Engineer: Which surface of the target, Y121, does this 75-residue minibinder cover?

Target sequence: MADAETKRKIQQIQKEVEGNFNEYLKREYALKMEFQKQNEGILAERDSLFQKMEEDEMREMMTAALDNFPEIHSKLPVVVVGEDECYDCEFIKFIKAEYLENYRIKVTVDLFENPYVEQTRLERTFGFMAREEGAMQLTYKDGVESCPLFAYFESDDETLEMFDLFYEFYANLPFYAYSEE

Starting binder: GPTPEEAERFVNLFRSFLRRDGLEDELAEFEKDPTFEGADRSNERTYAKYAKKGDPQVVTKLRILARIFRKLARR

A model of the two together, with the target as the first chain:
């Protein structure tokens, strides 16, 4: 049986392991930030081309991309169409994910007019080493329940796993949208 | 294009949508030509009507159905 002193020693050792992991996260963030900075002008030019698309073209591109990215597609609202349940990806206008200075990450989702929320933009900044921005409060339309996508923006907690999915989708959007057809 | 089974499944889905959402006039018109292509035409007419009325729930479902149709038609 471990006495109180032994338990305290084990906990102290575990804090050292946690500290080493935190330093690993800082190094990983620095590498990701460097890569992002290398591409930021290129992605800004790409994104400006998307912003010039007509609404129907943008909607078609985004739905095609989401159809090919189940990790986000499965987080969207479920709509009953006839006797089937379908994920609604038709209201997502654009998704952007970016690393910010001081160990922060940001996800932005622009929305078309939709039956779920009054907002046209969902936005959340998370810090994993620095002060965390507050959770977003969504204004749901009558009878609408949350879904994993909306919960992400309303959550007090963030895992890098979800951000990594948003970043993969954003950075490689044309791969998912313009795959062989 | 869709297999006969896929086309029939889509037609049944579209009919079920019209019925469950209470689109009775649209259902009656669709039943005059209840084919895969007829469902697409019915969806376009219904979309034009409900996009003007600002009914986002019906419009959302019509967009989903239009996308399913396009995916099947392109095969």
């Amino acid at each position: 049986m471990a006495d109180a002193e032994t338990k305290r020693k084990i906990q102290q050792i575990q804090k050292e392991v946690e500290g080493n992991f935190n330093e690993y996260l800082k190094r990983e963030y620095a590498l990701k930030m460097e890569f992002q900075k290398q591409n930021e002008g290129i992605l800004a030019e790409r994104d400006s081309l998307f912003q010039k698309m007509e609404e129907d073209e943008m909607r078609e591109m985004m739905t095609a991309a989401l159809d090919n990215f189940p990790e986000i597609h499965s987080k969207l609202p479920v709509v009953v169409v006839g006797e089937d349940e379908c994920y609604d990806c038709e209201f997502i206008k654009f998704i952007k994910a970016e690393y910010l200075e001081n160990y922060r990450i940001k996800v932005t989702v622009d929305l078309f007019e939709n039956p779920y929320v009054e907002q046209t933009r969902l936005e959340r900044t998370f810090g994993f080493m620095a002060r965390e921005e507050g959770a977003m409060q969504l204004t749901y339309k009558d009878g609408v329940e949350s879904c994993p996508l909306f919960a992400y923006f309303e959550s007090d907690d963030e895992t890098l796993e979800m951000f990594d999915l948003f970043y993969e989708f954003y950075a490689n959007l044309p791969f998912y949208a313009y795959s062989e057809e | 294009g869709p297999t006969p089974e896929e086309a029939e499944r889509f037609v049944n889905l579209f009919r079920s949508f019209l019925r469950r959402d209470g689109l009775e006039d649209e259902l009656a018109e669709f039943e005059k030509d209840p084919t895969f292509e007829g469902a697409d035409r019915s969806n376009e007419r219904t979309y034009a009507k409900y996009a003007k009325k600002g009914d986002p729930q019906v419009v959302t479902k019509l967009r989903i159905l239009a996308r399913i149709f396009r995916k099947l038609a392109r095969r």

Analyst: Its first and fourth helices cover target strands bearing Val79, Val81 and Cys86, nearby loops including Asp88 and Pro115, and a helix carrying Glu60 and Asp67. Every structure and outcome here is predicted, with no input from binding measurements.

Engineer: The first trial changes binder leucine 13 to lysine. What happens?

Analyst: It is expected to be a weaker binder. Leu13 rests against target Asp84, and lysine forms a salt bridge there, but binder Ile64 loses target Val79 and binder Arg67 loses its hydrogen bond to target Thr63. The new bridge apparently cannot compensate.

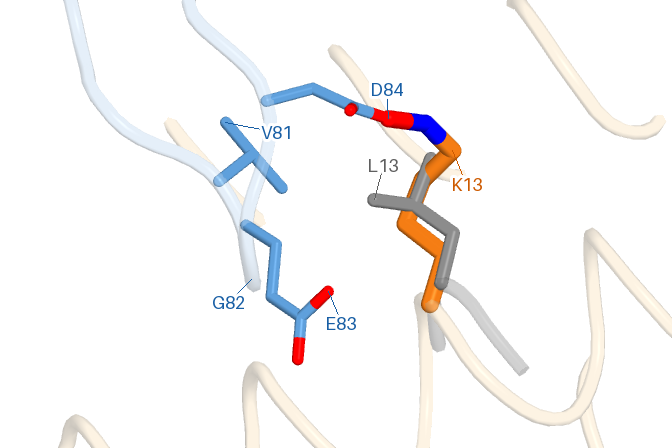
Binder leucine 13 to lysine near target Asp84, with the old side chain gray, the new one orange and target residues blue. Only one of the repeated predictions is pictured each time, with dashes for its possible hydrogen bonds; the text follows the consensus of the predictions, so the two can differ.

Engineer: What about proline 56 to aspartate, arginine 63 to valine and leucine 65 to valine together?

Analyst: Expect a much weaker binder, with no reliable placement on the target. Originally Pro56 meets target Pro115, Arg63 meets target Arg59 and Glu90, and Leu65 meets target Val81. Removing the like-charge pairing with Arg59 sounds attractive, but valines reach less far and favor helices less. No single mutation can be blamed.

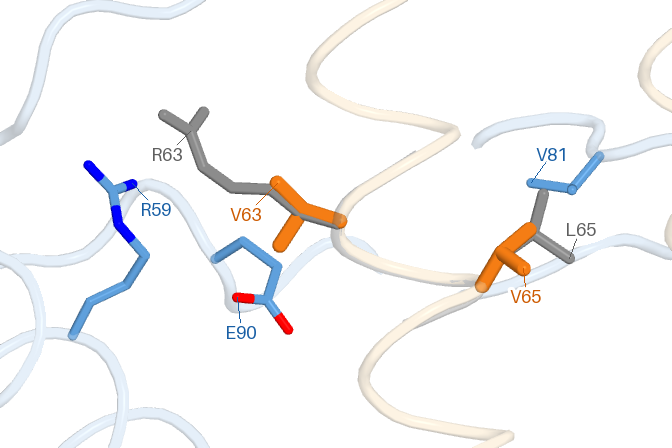
Binder arginine 63 to valine and leucine 65 to valine, overlaid on the earlier pose, with target Arg59, Val81 and Glu90.

Engineer: And isoleucine 64 to threonine?

Analyst: The prediction is a weaker binder. Ile64 nestles among target Val79, Val81, Cys86 and Asp88, while threonine keeps only Val81 and Cys86. Binder Arg67 also rearranges its contacts. A smaller, polar side chain probably fills this largely hydrophobic patch poorly.

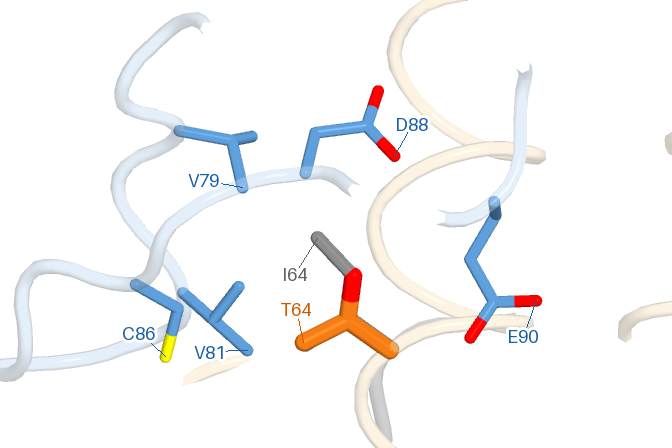
Binder isoleucine 64 to threonine amid target Val79, Val81, Cys86 and Asp88.

Engineer: How does isoleucine 64 to methionine fare?

Analyst: It too is expected to be a weaker binder. Methionine touches the same target residues, so contacts alone don't explain it. Isoleucine's stiffer, branched shape may fit better.

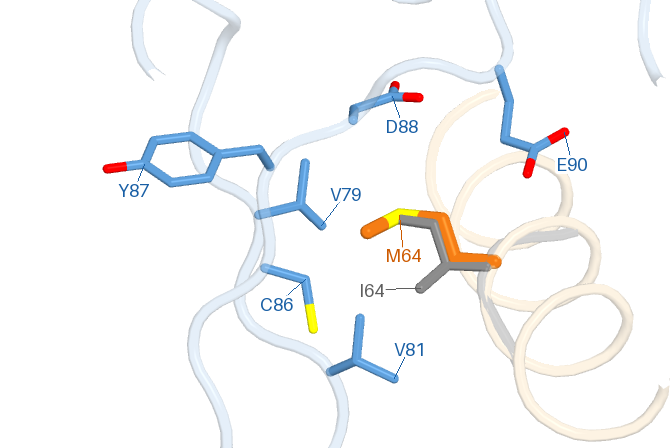
Binder isoleucine 64 to methionine amid target Val79, Val81, Cys86 and Asp88.

Engineer: What does arginine 70 to lysine do?

Analyst: A much weaker binder is expected. Arg70 forms a salt bridge with target Glu60, whereas the lysine variant has no dependable pose. The charge is unchanged, so arginine's reach and broad hydrogen-bonding group may matter.

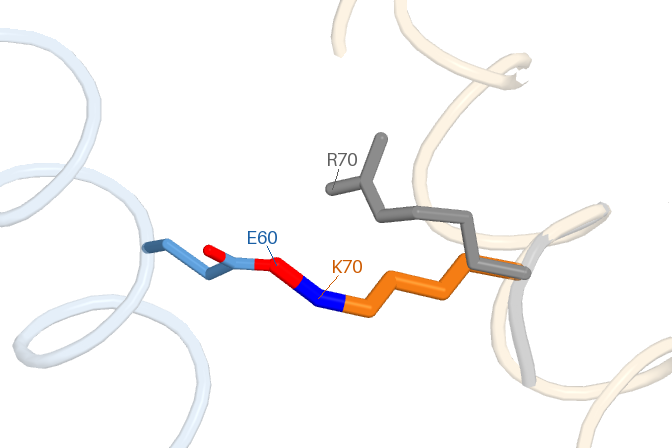
Binder arginine 70 to lysine beside target Glu60.

Engineer: Take leucine 13 to phenylalanine with isoleucine 64 to phenylalanine.

Analyst: That pair is expected to make a far weaker binder, and its position on the target is uncertain. The rings might crowd target Asp84 or the patch around target Val81, where the original side chains sit, but their effects cannot be separated.

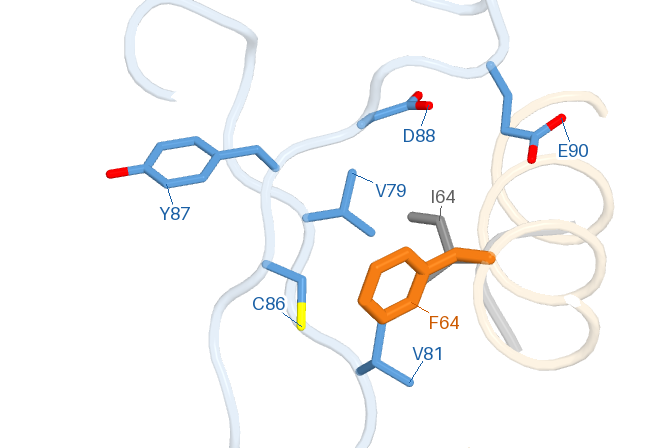
Binder isoleucine 64 to phenylalanine among target Val79, Val81, Cys86 and Asp88.

Engineer: How about tyrosine 47 to phenylalanine plus glutamine 57 to glutamate?

Analyst: This is expected to be a stronger binder and becomes the working design. Position 47, in the third helix, has no lasting target contact either way, and position 57 only grazes target Pro115 before and after. Binder Arg74 gains a salt bridge to target Glu60, so the benefit may be indirect.

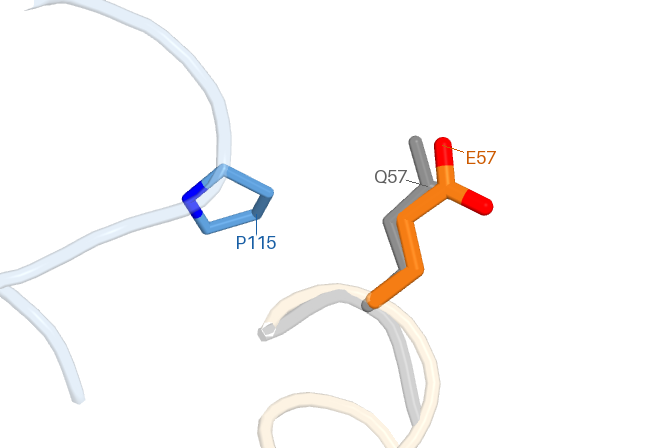
Binder glutamine 57 to glutamate near target Pro115.

Engineer: Now aspartate 40 to glycine, threonine 46 to isoleucine and isoleucine 68 to lysine?

Analyst: We expect a stronger binder, and all three join the working design. Positions 40 and 46 stay out of steady contact, while Lys68 newly brushes target Cys86. The Arg74 bridge and Arg67's hydrogen bond to target Thr63 disappear, so contacts don't explain the gain. Added positive charge may suit this acidic surface.

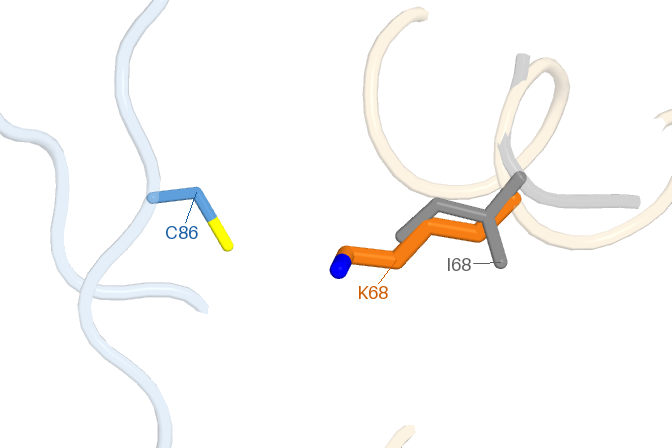
Binder isoleucine 68 to lysine near target Cys86.

Engineer: What comes of phenylalanine 17 to isoleucine with lysine 61 to histidine?

Analyst: It is expected to be a far weaker binder, with no trustworthy pose. Phe17 leans on target Val81, and Lys61 lies along target Val79 and Val81. Either shorter replacement could leave that strand poorly covered.

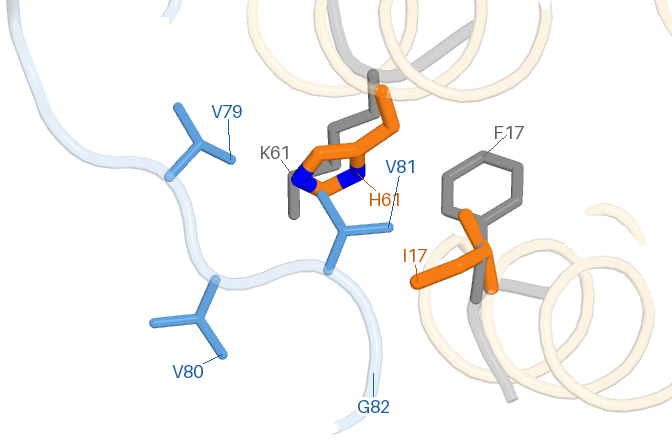
Binder phenylalanine 17 to isoleucine and lysine 61 to histidine by target Val79, Val80, Val81 and Gly82.

Engineer: And serine 16 to aspartate, proline 56 to serine and isoleucine 64 to valine?

Analyst: Together they predict a much weaker binder. Asp16 keeps serine's hydrogen bond to the backbone of target Glu83, but brings like charges close. Ser56 retains target Pro115 and loses Asn114, while Val64 loses target Val79 and Asp88, as threonine did. Repulsion and thinner packing could both contribute.

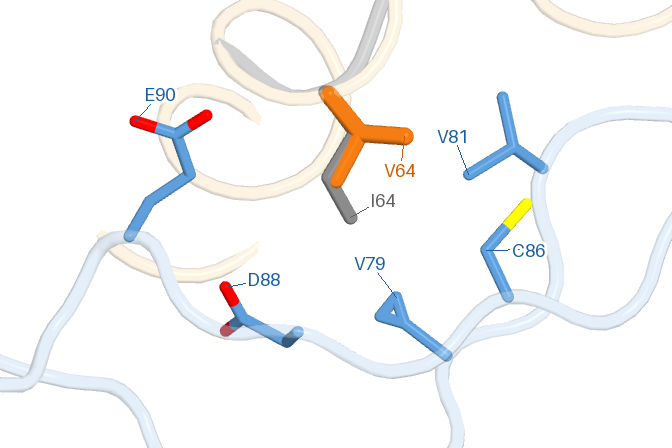
Binder isoleucine 64 to valine amid target Val79, Val81, Cys86 and Asp88.

Engineer: Consider arginine 20 to glutamate, proline 56 to threonine and leucine 65 to histidine.

Analyst: The expected result is a much weaker binder. Glu20 gives up arginine's hydrogen bond to the backbone of target Gly82, and binder Ser16 and Phe17 lose their holds on target Glu83 and Val81. Thr56 adds target Glu113, and His65 still meets Val81. The acidic loop may repel glutamate, though this trial doesn't isolate that.

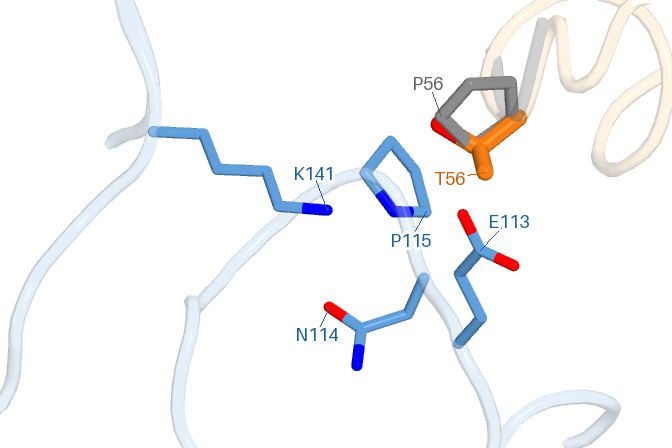
Binder proline 56 to threonine beside target Glu113, Asn114 and Pro115.

Engineer: What if leucine 13 to lysine accompanies arginine 67 to glutamine?

Analyst: That is expected to be a far weaker binder. Lys13 again pairs with target Asp84, but neutral Gln67 forfeits the salt bridges to target Glu60 and Asp67, keeping only Thr63. The Ser16 hydrogen bond and Phe17 contact also go. Lys13 was unfavorable alone on the starting design, so both mutations may share the blame.

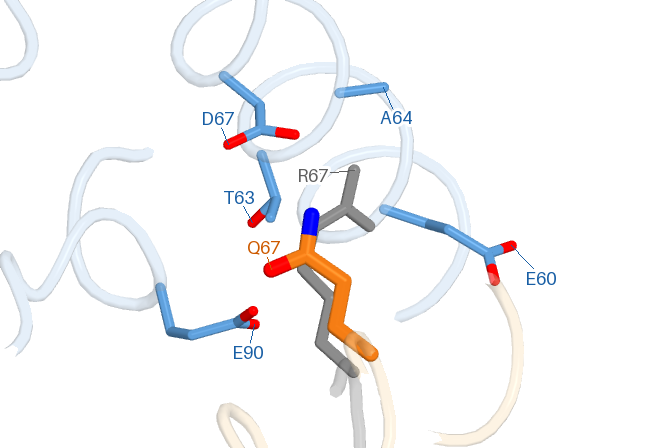
Binder arginine 67 to glutamine facing target Glu60, Thr63 and Asp67.

Engineer: How do proline 56 to glutamine and threonine 60 to arginine perform?

Analyst: A weaker binder is predicted. Gln56 lets go of target Asn114 and Pro115. Where threonine simply touched target Asp88, Arg60 forms a salt bridge and reaches Pro115, and binder Arg67 gains a bridge to target Glu90. However, binder Lys61 loses target Val79 and Ile64 loses Asp88, so lost packing may outweigh the new charge pairs.

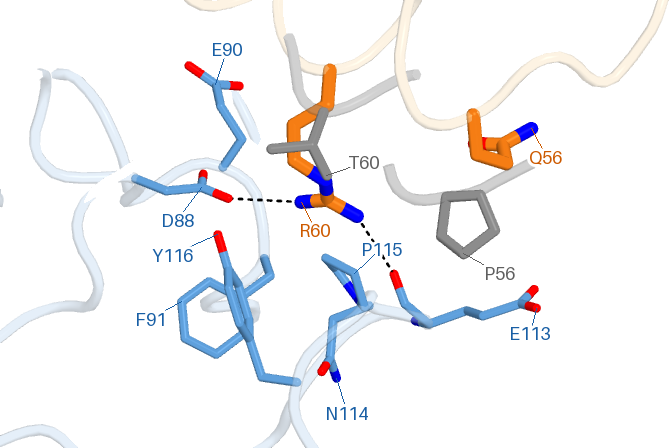
Binder proline 56 to glutamine and threonine 60 to arginine near target Asp88, Asn114 and Pro115.

Engineer: And lysine 71 to valine?

Analyst: Predicted binding is about unchanged, and the working design keeps lysine. Valine drops the salt bridge to target Asp67, which suggests that bridge contributes little, perhaps because binder Arg67 also serves that aspartate.

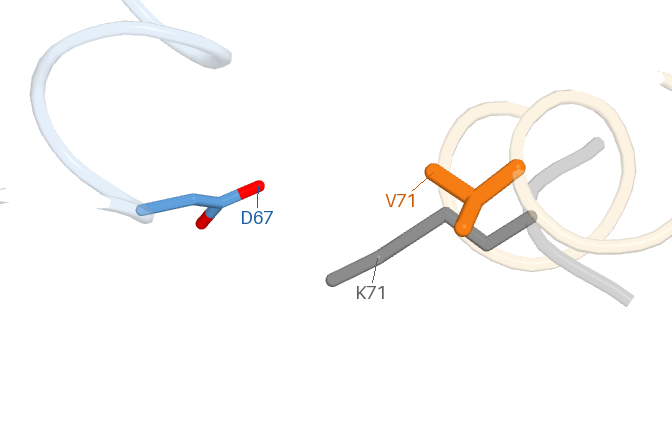
Binder lysine 71 to valine near target Asp67.

Engineer: What about proline 56 to leucine?

Analyst: It is expected to be a stronger binder, and the mutation is kept. Leucine preserves proline's contacts with target Asn114 and Pro115 and extends to Glu113. Its larger nonpolar surface plausibly covers this loop better. Threonine reached the same residues, but accompanying mutations obscured its effect.

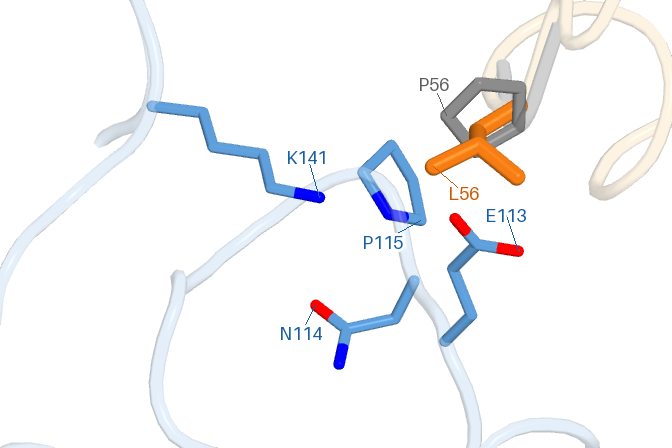
Binder proline 56 to leucine beside target Glu113, Asn114 and Pro115.

Engineer: Which design is best overall?

Analyst: That one, carrying binder Gly40, Ile46, Phe47, Leu56, Glu57 and Lys68. It is expected to be a much stronger binder than the start, with a confidently modelled interface.

Final binder: GPTPEEAERFVNLFRSFLRRDGLEDELAEFEKDPTFEGAGRSNERIFAKYAKKGDLEVVTKLRILARKFRKLARR

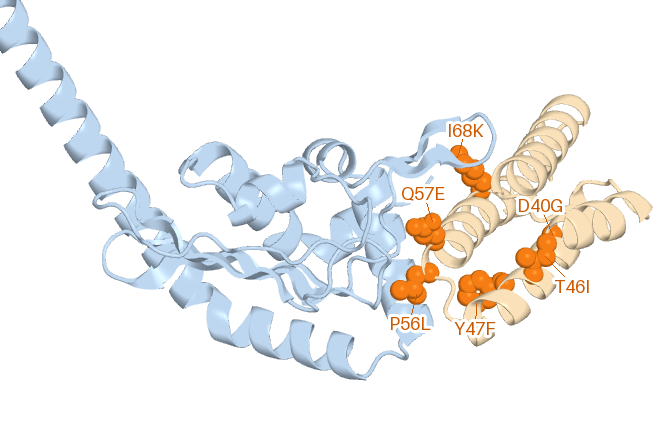
The final complex, with the target pale blue, the binder pale orange and side chains that differ from the start as orange spheres.

Engineer: So what does this target want from a binder?

Analyst: The predictions favor nonpolar cover over the target's Val79, Val81 and Cys86 patch, with isoleucine at binder position 64, supported by Phe17, Leu65 and the long stem of Lys61. They favor leucine at 56 against the Pro115 loop and arginine at 70 facing target Glu60. Binder Arg67, Ser16 and Arg20 look worth keeping, although they were only changed in combinations, while Lys71 seems dispensable. The predictions argue against lysine at 13, smaller or more flexible residues at 64, and trading packing for salt bridges. More tentatively, they discourage acidic side chains beside the target's Gly82 to Asp84 loop.